The target is a carrier domain-containing protein: MALTPHAAGRHRVRERRSATMSTAEEISTLLVANFGTDPLAIAPEVSLRHLRLDSLALEELRLIIEDRMGVDLDDVQLSSRDTVGRLVDLVHRKAAA

The starting binder is an antibody Fv, numbered sequentially along each chain: VH: QVQLVQSGAEVKKPGSSVKVSCKASGGNFRRSLFSWVRQAPGQGLEWMGWIIPISGRTNYAQKFQGRVIITADESSNTAYMELNSLKSEDTAVYYCAKREKKKKKNSNSNRVGDDEIWGQGTMVTVSS VL: DIVLTQTPLSLPVSLGDQASISCRSSQSVLQSSGNSLLHWYLQKPGQSPKLLIYKISNRLSGVPDRFSGSGSGTDFTLKISRVEAEDLGVYFCSQEDGIFRQTFGAGTKLELK

The predicted pose of the binder on its target:
Amino acid sequence: MALTPHAAGRHRVRERRSATMSTAEEISTLLVANFGTDPLAIAPEVSLRHLRLDSLALEELRLIIEDRMGVDLDDVQLSSRDTVGRLVDLVHRKAAA
Amino acid sequence: QVQLVQSGAEVKKPGSSVKVSCKASGGNFRRSLFSWVRQAPGQGLEWMGWIIPISGRTNYAQKFQGRVIITADESSNTAYMELNSLKSEDTAVYYCAKREKKKKKNSNSNRVGDDEIWGQGTMVTVSS
Amino acid sequence: DIVLTQTPLSLPVSLGDQASISCRSSQSVLQSSGNSLLHWYLQKPGQSPKLLIYKISNRLSGVPDRFSGSGSGTDFTLKISRVEAEDLGVYFCSQEDGIFRQTFGAGTKLELK
């Protein structure tokens, strides 16, 4: 792909978030950076509680996801019982709409 | 509509402390990130730190670590920045700012744009 | 910390001119998420700074389309196609990292010749 000098302008960065990074990858990055989550513990079937995200942390996570991914999650109910996979699906649907 | 109104100008002596308030009206105070930025006369902008009121979690610029304390009071929708051990070099206008989501009302999209709301600034003068 | 270097520091113009302001970062501002969190602010005389463009090229609502942002890696540009009197002031580029820590360029004063 365009990896020559000067090819860096725009080509892949012109693309939406999904073209450079999936919703799942983006959320994993946010969990690691902002909550210190072990990247090896993140998997679709793992609950947010298992990642040690209590109700206050979930509200911070909502704020961070909304800011970084440009989505509105006000009508989304998040619970510590939700899995990472469900969170990713919820955010992905909001980002695609 | 969201507004940030800051406390009034202050004149302080070296070695003292100042605590600037930033009262938010409108928006979601708890689920927000509030930043403090200062500007010395004729100079550029300098980020000092932020707070997320819902958890009280803060992050400070290294330059201010140990001298700055940022807090939030949910009951009054007010963020505070306290700067200790003041020096003449701390003479500046101090701003609070928060990120604000903007929905696209003429769209069926759940996407939002970003906006940023700034307070009017608080002049703090440190002189002997 | 990432240092942002703006050029020029002062940009004298006539109304109707095209203006171009450069911001160069000491290291890449590209996050692992694929986002480059590089922003532009305008501070008009006597006012608080106002965000104009976020994430390189996204204009906020109400920002005229004569403003455009571009760039990648470490080199970013703000262009104003036809300067109007309301555009005069100091322009700052800014970047934030993945945990919302922020730095600003020194500013570029857009002023009449």

The site centers on the target's largely helical stretch from Glu59 to Asp74, where acidic residues surround the hydrophobic Leu63 and Ile64, with a positive Arg68 nearby. All structures and outcomes here are computed predictions, untested by experiment.

Would heavy-chain Val112Ile with light-chain Phe100His disrupt binding? Yes, predicted binding falls sharply. Val112 makes a backbone hydrogen bond with target Gly70, while Phe100 rests against target Ile64, Asp67 and Arg68. The mutant cannot be placed reliably, so either the bulkier isoleucine or the more polar histidine could be responsible.

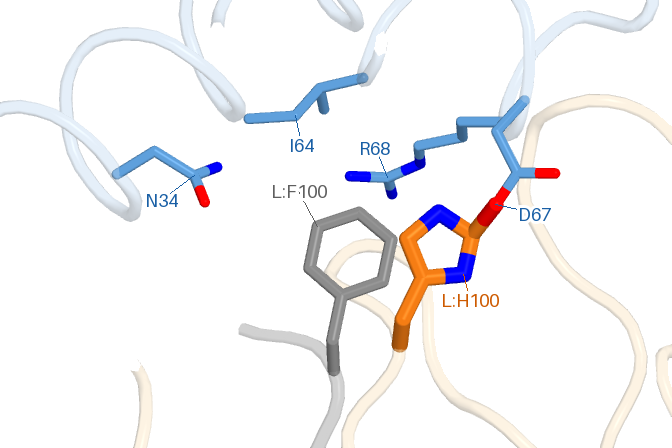
Light-chain Phe100His is shown with the old side chain gray, the new one orange, and target Asn34, Ile64, Asp67 and Arg68 blue. Here and below, any dashes link polar atoms that lie close in one sampled model; the text counts only contacts that most of the models share.

Is heavy-chain Arg57Trp with light-chain Gly34Arg better, worse or the same as the baseline, the best design so far? It is predicted to be far worse. Tryptophan cannot reproduce Arg57's salt bridge to target Glu60, and arginine adds bulk where Gly34 only grazes target Met21. No convincing binding arrangement emerges.

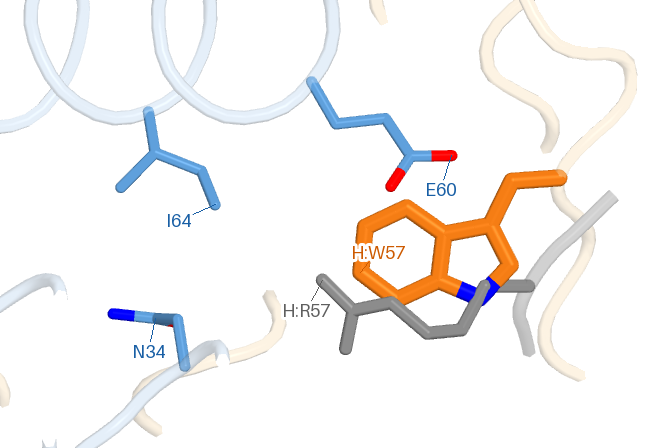
Heavy-chain Arg57Trp appears with target Asn34, Glu60 and Ile64.

After heavy-chain Ile52Phe and light-chain Ser33Gly, does binding go down? No, it is predicted to rise, and this mutant becomes the baseline. Phe52 keeps isoleucine's contacts with target Glu60 and Leu63 and also reaches Ile64, while Gly33 mostly gives up serine's contact with target Glu26. Covering more of the hydrophobic patch may help, although the binder also shifts and neither mutation is tested alone.

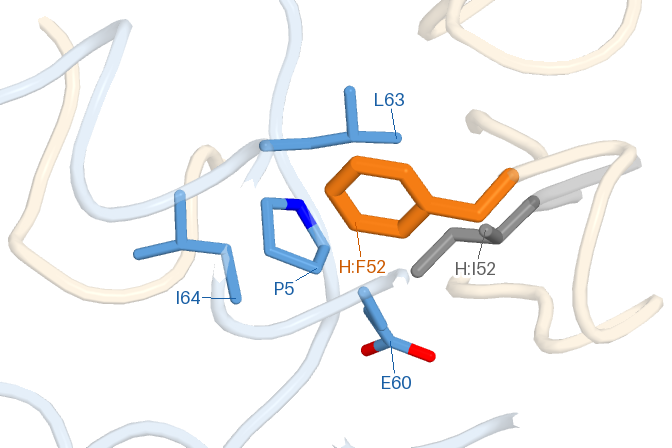
Heavy-chain Ile52Phe appears with target Glu60, Leu63 and Ile64.

Would heavy-chain Arg57Leu and Glu116Ser disrupt binding? Yes, severely, and the prediction finds no dependable fit. Glu116 has no regular target contact, whereas Arg57 lies against target Glu60 and pairs with its charge. Losing that pairing is the likelier cause.

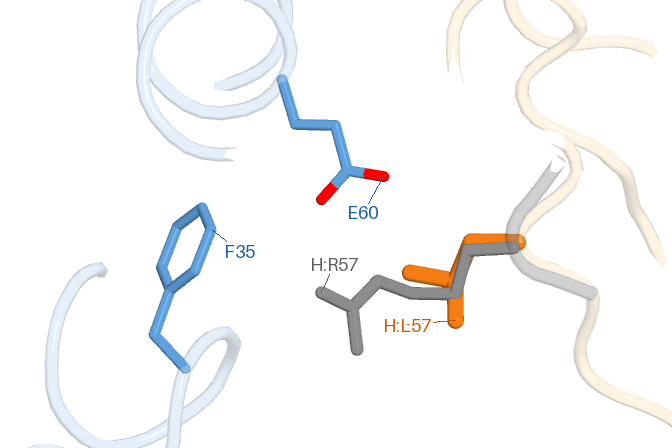
Heavy-chain Arg57Leu appears with target Phe35 and Glu60.

Is heavy-chain Leu33Lys better, worse or the same for binding? It is predicted to be about the same, so the baseline stays. Neither side chain consistently touches the target, leaving the added charge without a partner there.

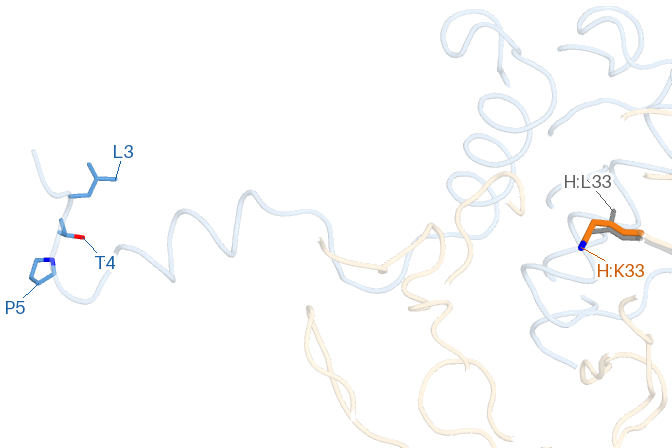
Heavy-chain Leu33Lys appears with target Leu3, Thr4 and Pro5.

After light-chain Arg101Tyr, does binding go down? Yes, predicted binding drops steeply, and the mutant's placement becomes uncertain. Arg101 has no lasting target contact, so the contacts do not explain this. It may support the loop carrying light-chain Phe100.

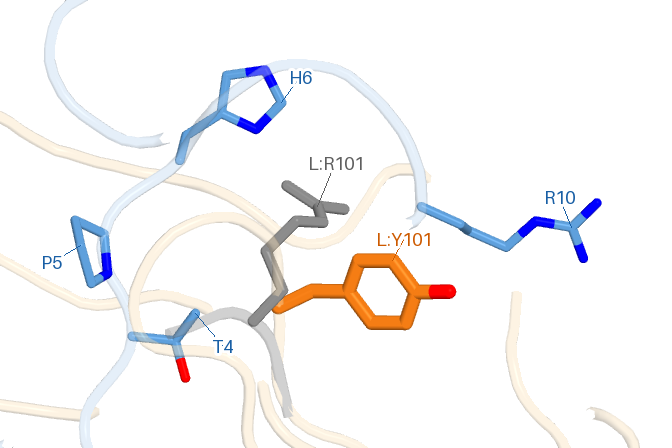
Light-chain Arg101Tyr is overlaid on the earlier design's pose, with target Thr4, Pro5, His6 and Arg10.

Would heavy-chain Arg99Ile together with light-chain Arg101Tyr disrupt binding? Yes, modelled binding is far weaker. Arg99's salt bridge to target Asp67 disappears, neither new residue holds the target, and the shifted heavy chain loses bonds to target Asp72. Since Arg101Tyr is damaging alone, the cost of Arg99Ile is unclear.

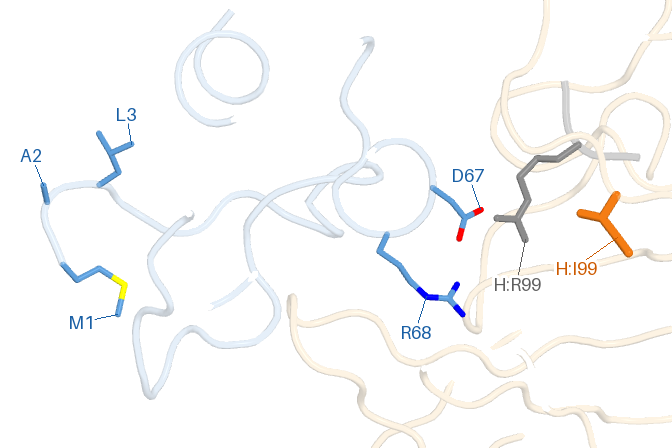
Heavy-chain Arg99Ile appears with target residues including Asp67 and Arg68.

Is light-chain Phe100Gly better, worse or the same as the baseline? It is far worse in the prediction. The ring's packing against target Ile64, Asp67 and Arg68 vanishes, and the binder sits differently, with Gly100 just brushing target Leu56. This single mutation suggests that the ring anchors the interface.

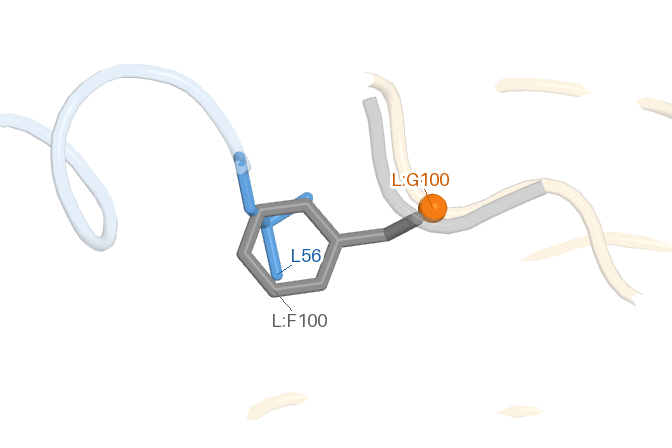
Light-chain Phe100Gly appears with target Leu56, the old binder overlaid on the new pose.

After light-chain Val29Ile and Glu96Asp, does binding go down? No, predicted binding stays about level, and the baseline stands. Position 29 remains off the interface. The shorter Asp96 keeps the salt bridge to target Arg68 and avoids glutamate's closeness to the negative target Asp67, but bonds lost elsewhere may offset that relief.

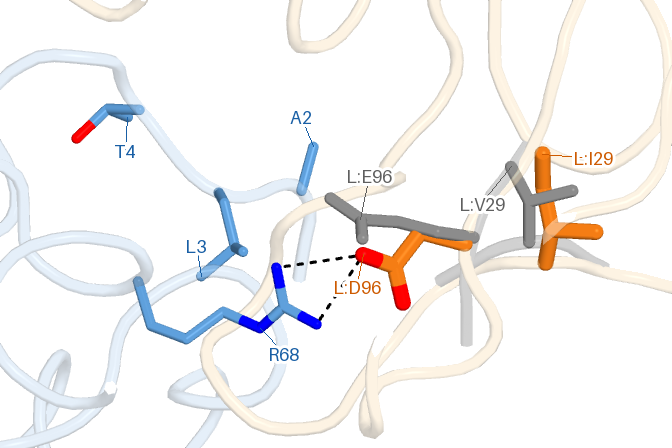
Light-chain Glu96Asp and Val29Ile appear with target Ala2, Leu3, Thr4 and Arg68.

Would light-chain Phe100Tyr disrupt binding? No, modelled binding looks undisturbed, though the mutation is not kept. Tyrosine preserves the ring's packing and adds a hydrogen bond to target Asp67. Meanwhile, the heavy chain loses bonds to target Asp72 and Lys94, perhaps cancelling the gain.

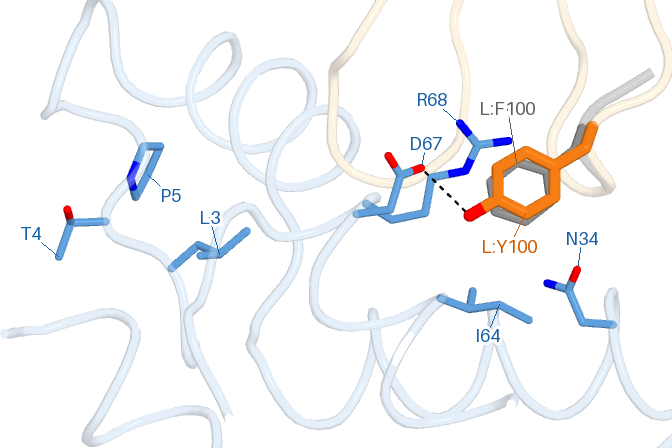
Light-chain Phe100Tyr appears with target residues including Ile64, Asp67 and Arg68.

Is heavy-chain Trp50Gln better, worse or the same? Predicted binding is much the same, and tryptophan stays. Neither residue engages the target steadily, which may be why such a large chemical change is tolerated.

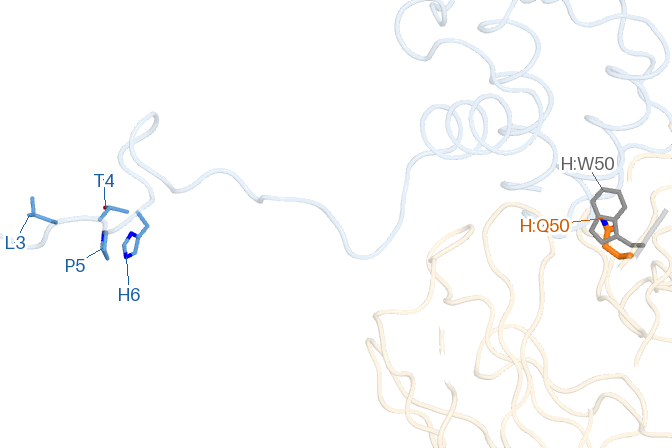
Heavy-chain Trp50Gln appears with target Leu3, Thr4, Pro5 and His6.

After heavy-chain Arg57Asn and light-chain Phe100Ala, does binding go down? Yes, it plunges in the prediction, leaving no trustworthy arrangement. The mutant removes both the charge that pairs with target Glu60 and the ring that covers target Ile64, Asp67 and Arg68. Either loss might suffice.

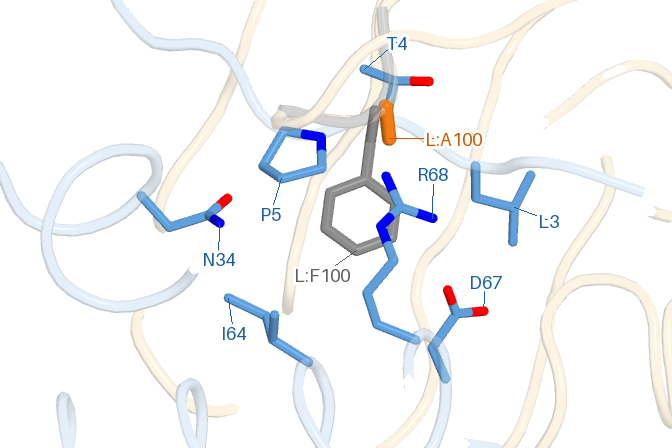
Light-chain Phe100Ala is overlaid on the earlier design's pose, with target residues including Ile64, Asp67 and Arg68.

Would heavy-chain Arg31Lys and Arg111Lys disrupt binding? No, they enhance predicted binding, and both join the baseline. Lys31 keeps the contact with target Leu63 and the salt bridge to Asp74, losing the bridge to Glu66 but escaping the nearby positive Arg62. Lys111 gives up hydrogen bonds to the target backbone at Met69 and Ala95 and only skims Gly70 and Val71. Reduced repulsion is a plausible reason, but the two effects cannot be separated.

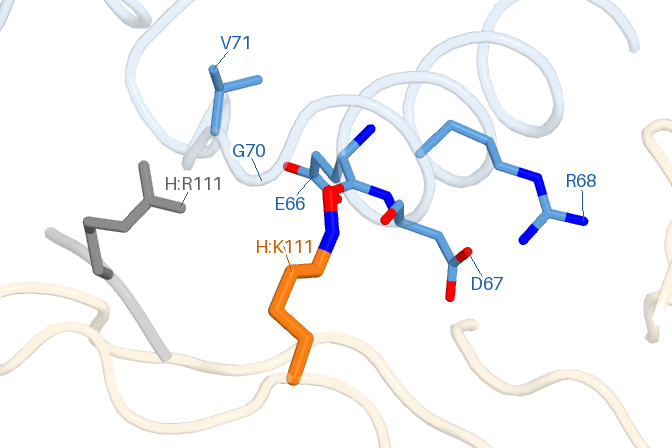
Heavy-chain Arg111Lys appears with target residues including Gly70 and Val71, the old binder overlaid on the new pose.

Is heavy-chain Lys101Gly with light-chain Asn35Ser better, worse or the same? It is predicted to be worse, and is dropped. Glycine forfeits Lys101's salt bridges to target Glu66 and Asp74. Ser35 loses only a glancing contact with target Arg68, so the missing lysine probably matters more.

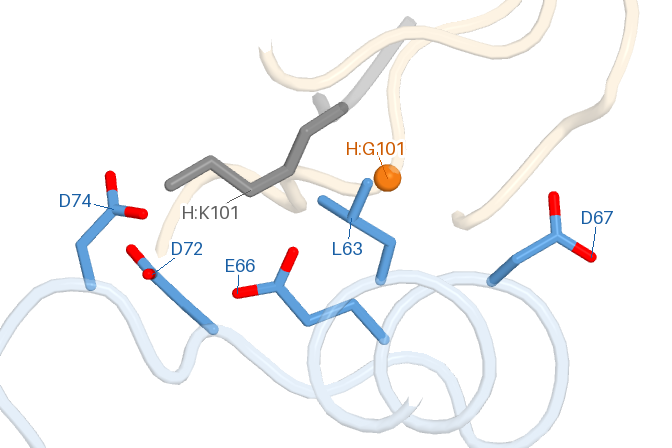
Heavy-chain Lys101Gly appears with target Leu63, Glu66, Asp67, Asp72 and Asp74.

After light-chain Ile99Ser, does binding go down? No, computed binding goes up, and the mutation is kept. Isoleucine presses against target Ala33 and Asn34, which serine scarcely reaches. The smaller residue may let the binder settle more favorably, as heavy-chain Ser55 now meets target Leu56.

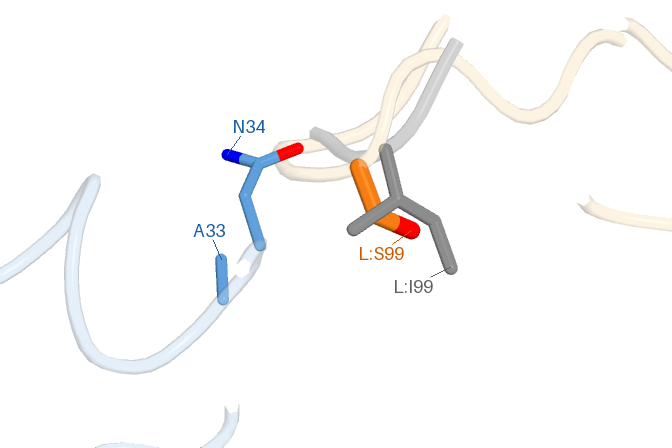
Light-chain Ile99Ser appears with target Ala33 and Asn34.

Would heavy-chain Asp114Ser disrupt binding? No, it improves predicted binding and is carried forward. Asp114 holds a negative charge close to target Asp67, while neutral serine makes only faint contact there. The benefit probably comes from removing repulsion.

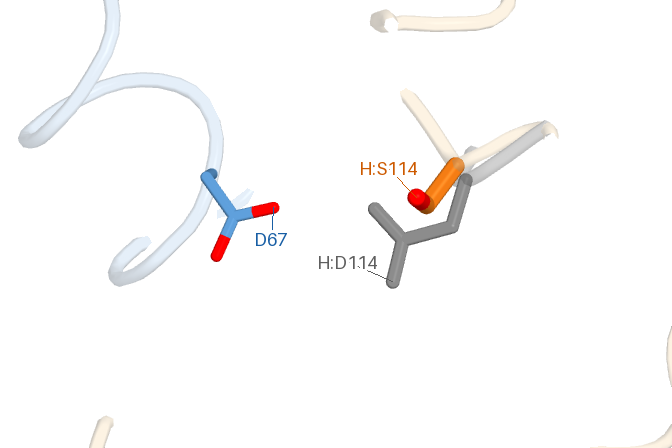
Heavy-chain Asp114Ser appears with target Asp67.

Is heavy-chain Ile54Leu with light-chain Phe100Leu better, worse or the same? It is predicted to be far worse. Leu54 keeps target Glu59 but trades Glu60 and Leu63 for Leu56, while Leu100 keeps target Ile64 and Arg68 but loses Asp67. Heavy-chain Lys31 also loses its bridge to target Asp74. Both mutated positions remain hydrophobic, so shape seems to matter at one or both.

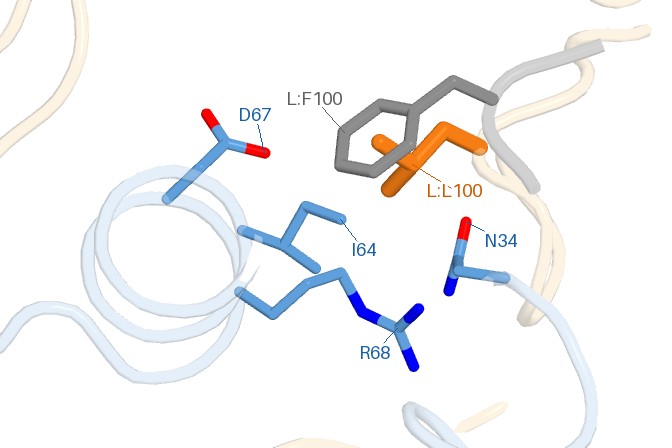
Light-chain Phe100Leu appears with target Asn34, Ile64, Asp67 and Arg68.

The best design carries heavy-chain Arg31Lys, Ile52Phe, Arg111Lys and Asp114Ser, plus light-chain Ser33Gly and Ile99Ser. It is predicted to bind far better than the starting design.

Its sequence is: VH: QVQLVQSGAEVKKPGSSVKVSCKASGGNFRKSLFSWVRQAPGQGLEWMGWIFPISGRTNYAQKFQGRVIITADESSNTAYMELNSLKSEDTAVYYCAKREKKKKKNSNSNKVGSDEIWGQGTMVTVSS VL: DIVLTQTPLSLPVSLGDQASISCRSSQSVLQSGGNSLLHWYLQKPGQSPKLLIYKISNRLSGVPDRFSGSGSGTDFTLKISRVEAEDLGVYFCSQEDGSFRQTFGAGTKLELK

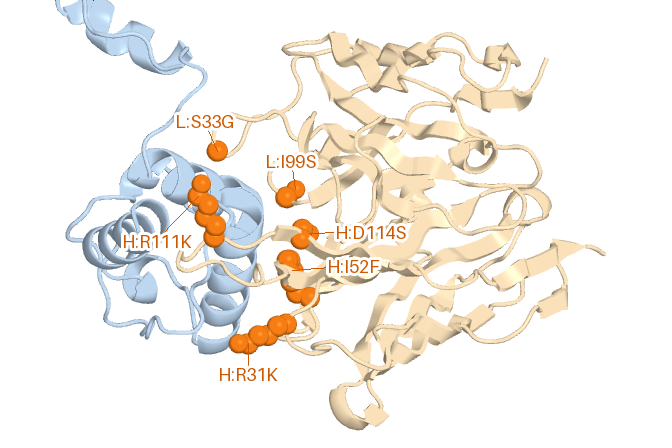
The final complex shows the target in pale blue, the binder in pale orange and the mutated side chains as orange spheres.

The predictions favor aromatic rings over the target's hydrophobic patch. Light-chain position 100 suits phenylalanine or tyrosine against target Ile64, Asp67 and Arg68, while heavy-chain Phe52 and Ile54 cover target Leu63 and its neighbors.

Around that core, they favor matched charges. Heavy-chain Arg57 pairs with target Glu60, and heavy-chain Arg99 with target Asp67. Heavy-chain Lys31, Lys101 and Lys103 serve the target's cluster of Glu66, Asp72 and Asp74, and an acidic residue at light-chain position 96 meets target Arg68. Heavy-chain Asn110 and Val112 add backbone hydrogen bonds to target Asp72 and Gly70.

Small, neutral serine is preferred to aspartate at heavy-chain position 114 and to isoleucine at light-chain position 99. The predictions argue against removing the light-chain ring at position 100 or putting tyrosine in place of light-chain Arg101. They also discourage neutralizing heavy-chain Arg57 or Lys101, though that evidence comes only from paired mutations.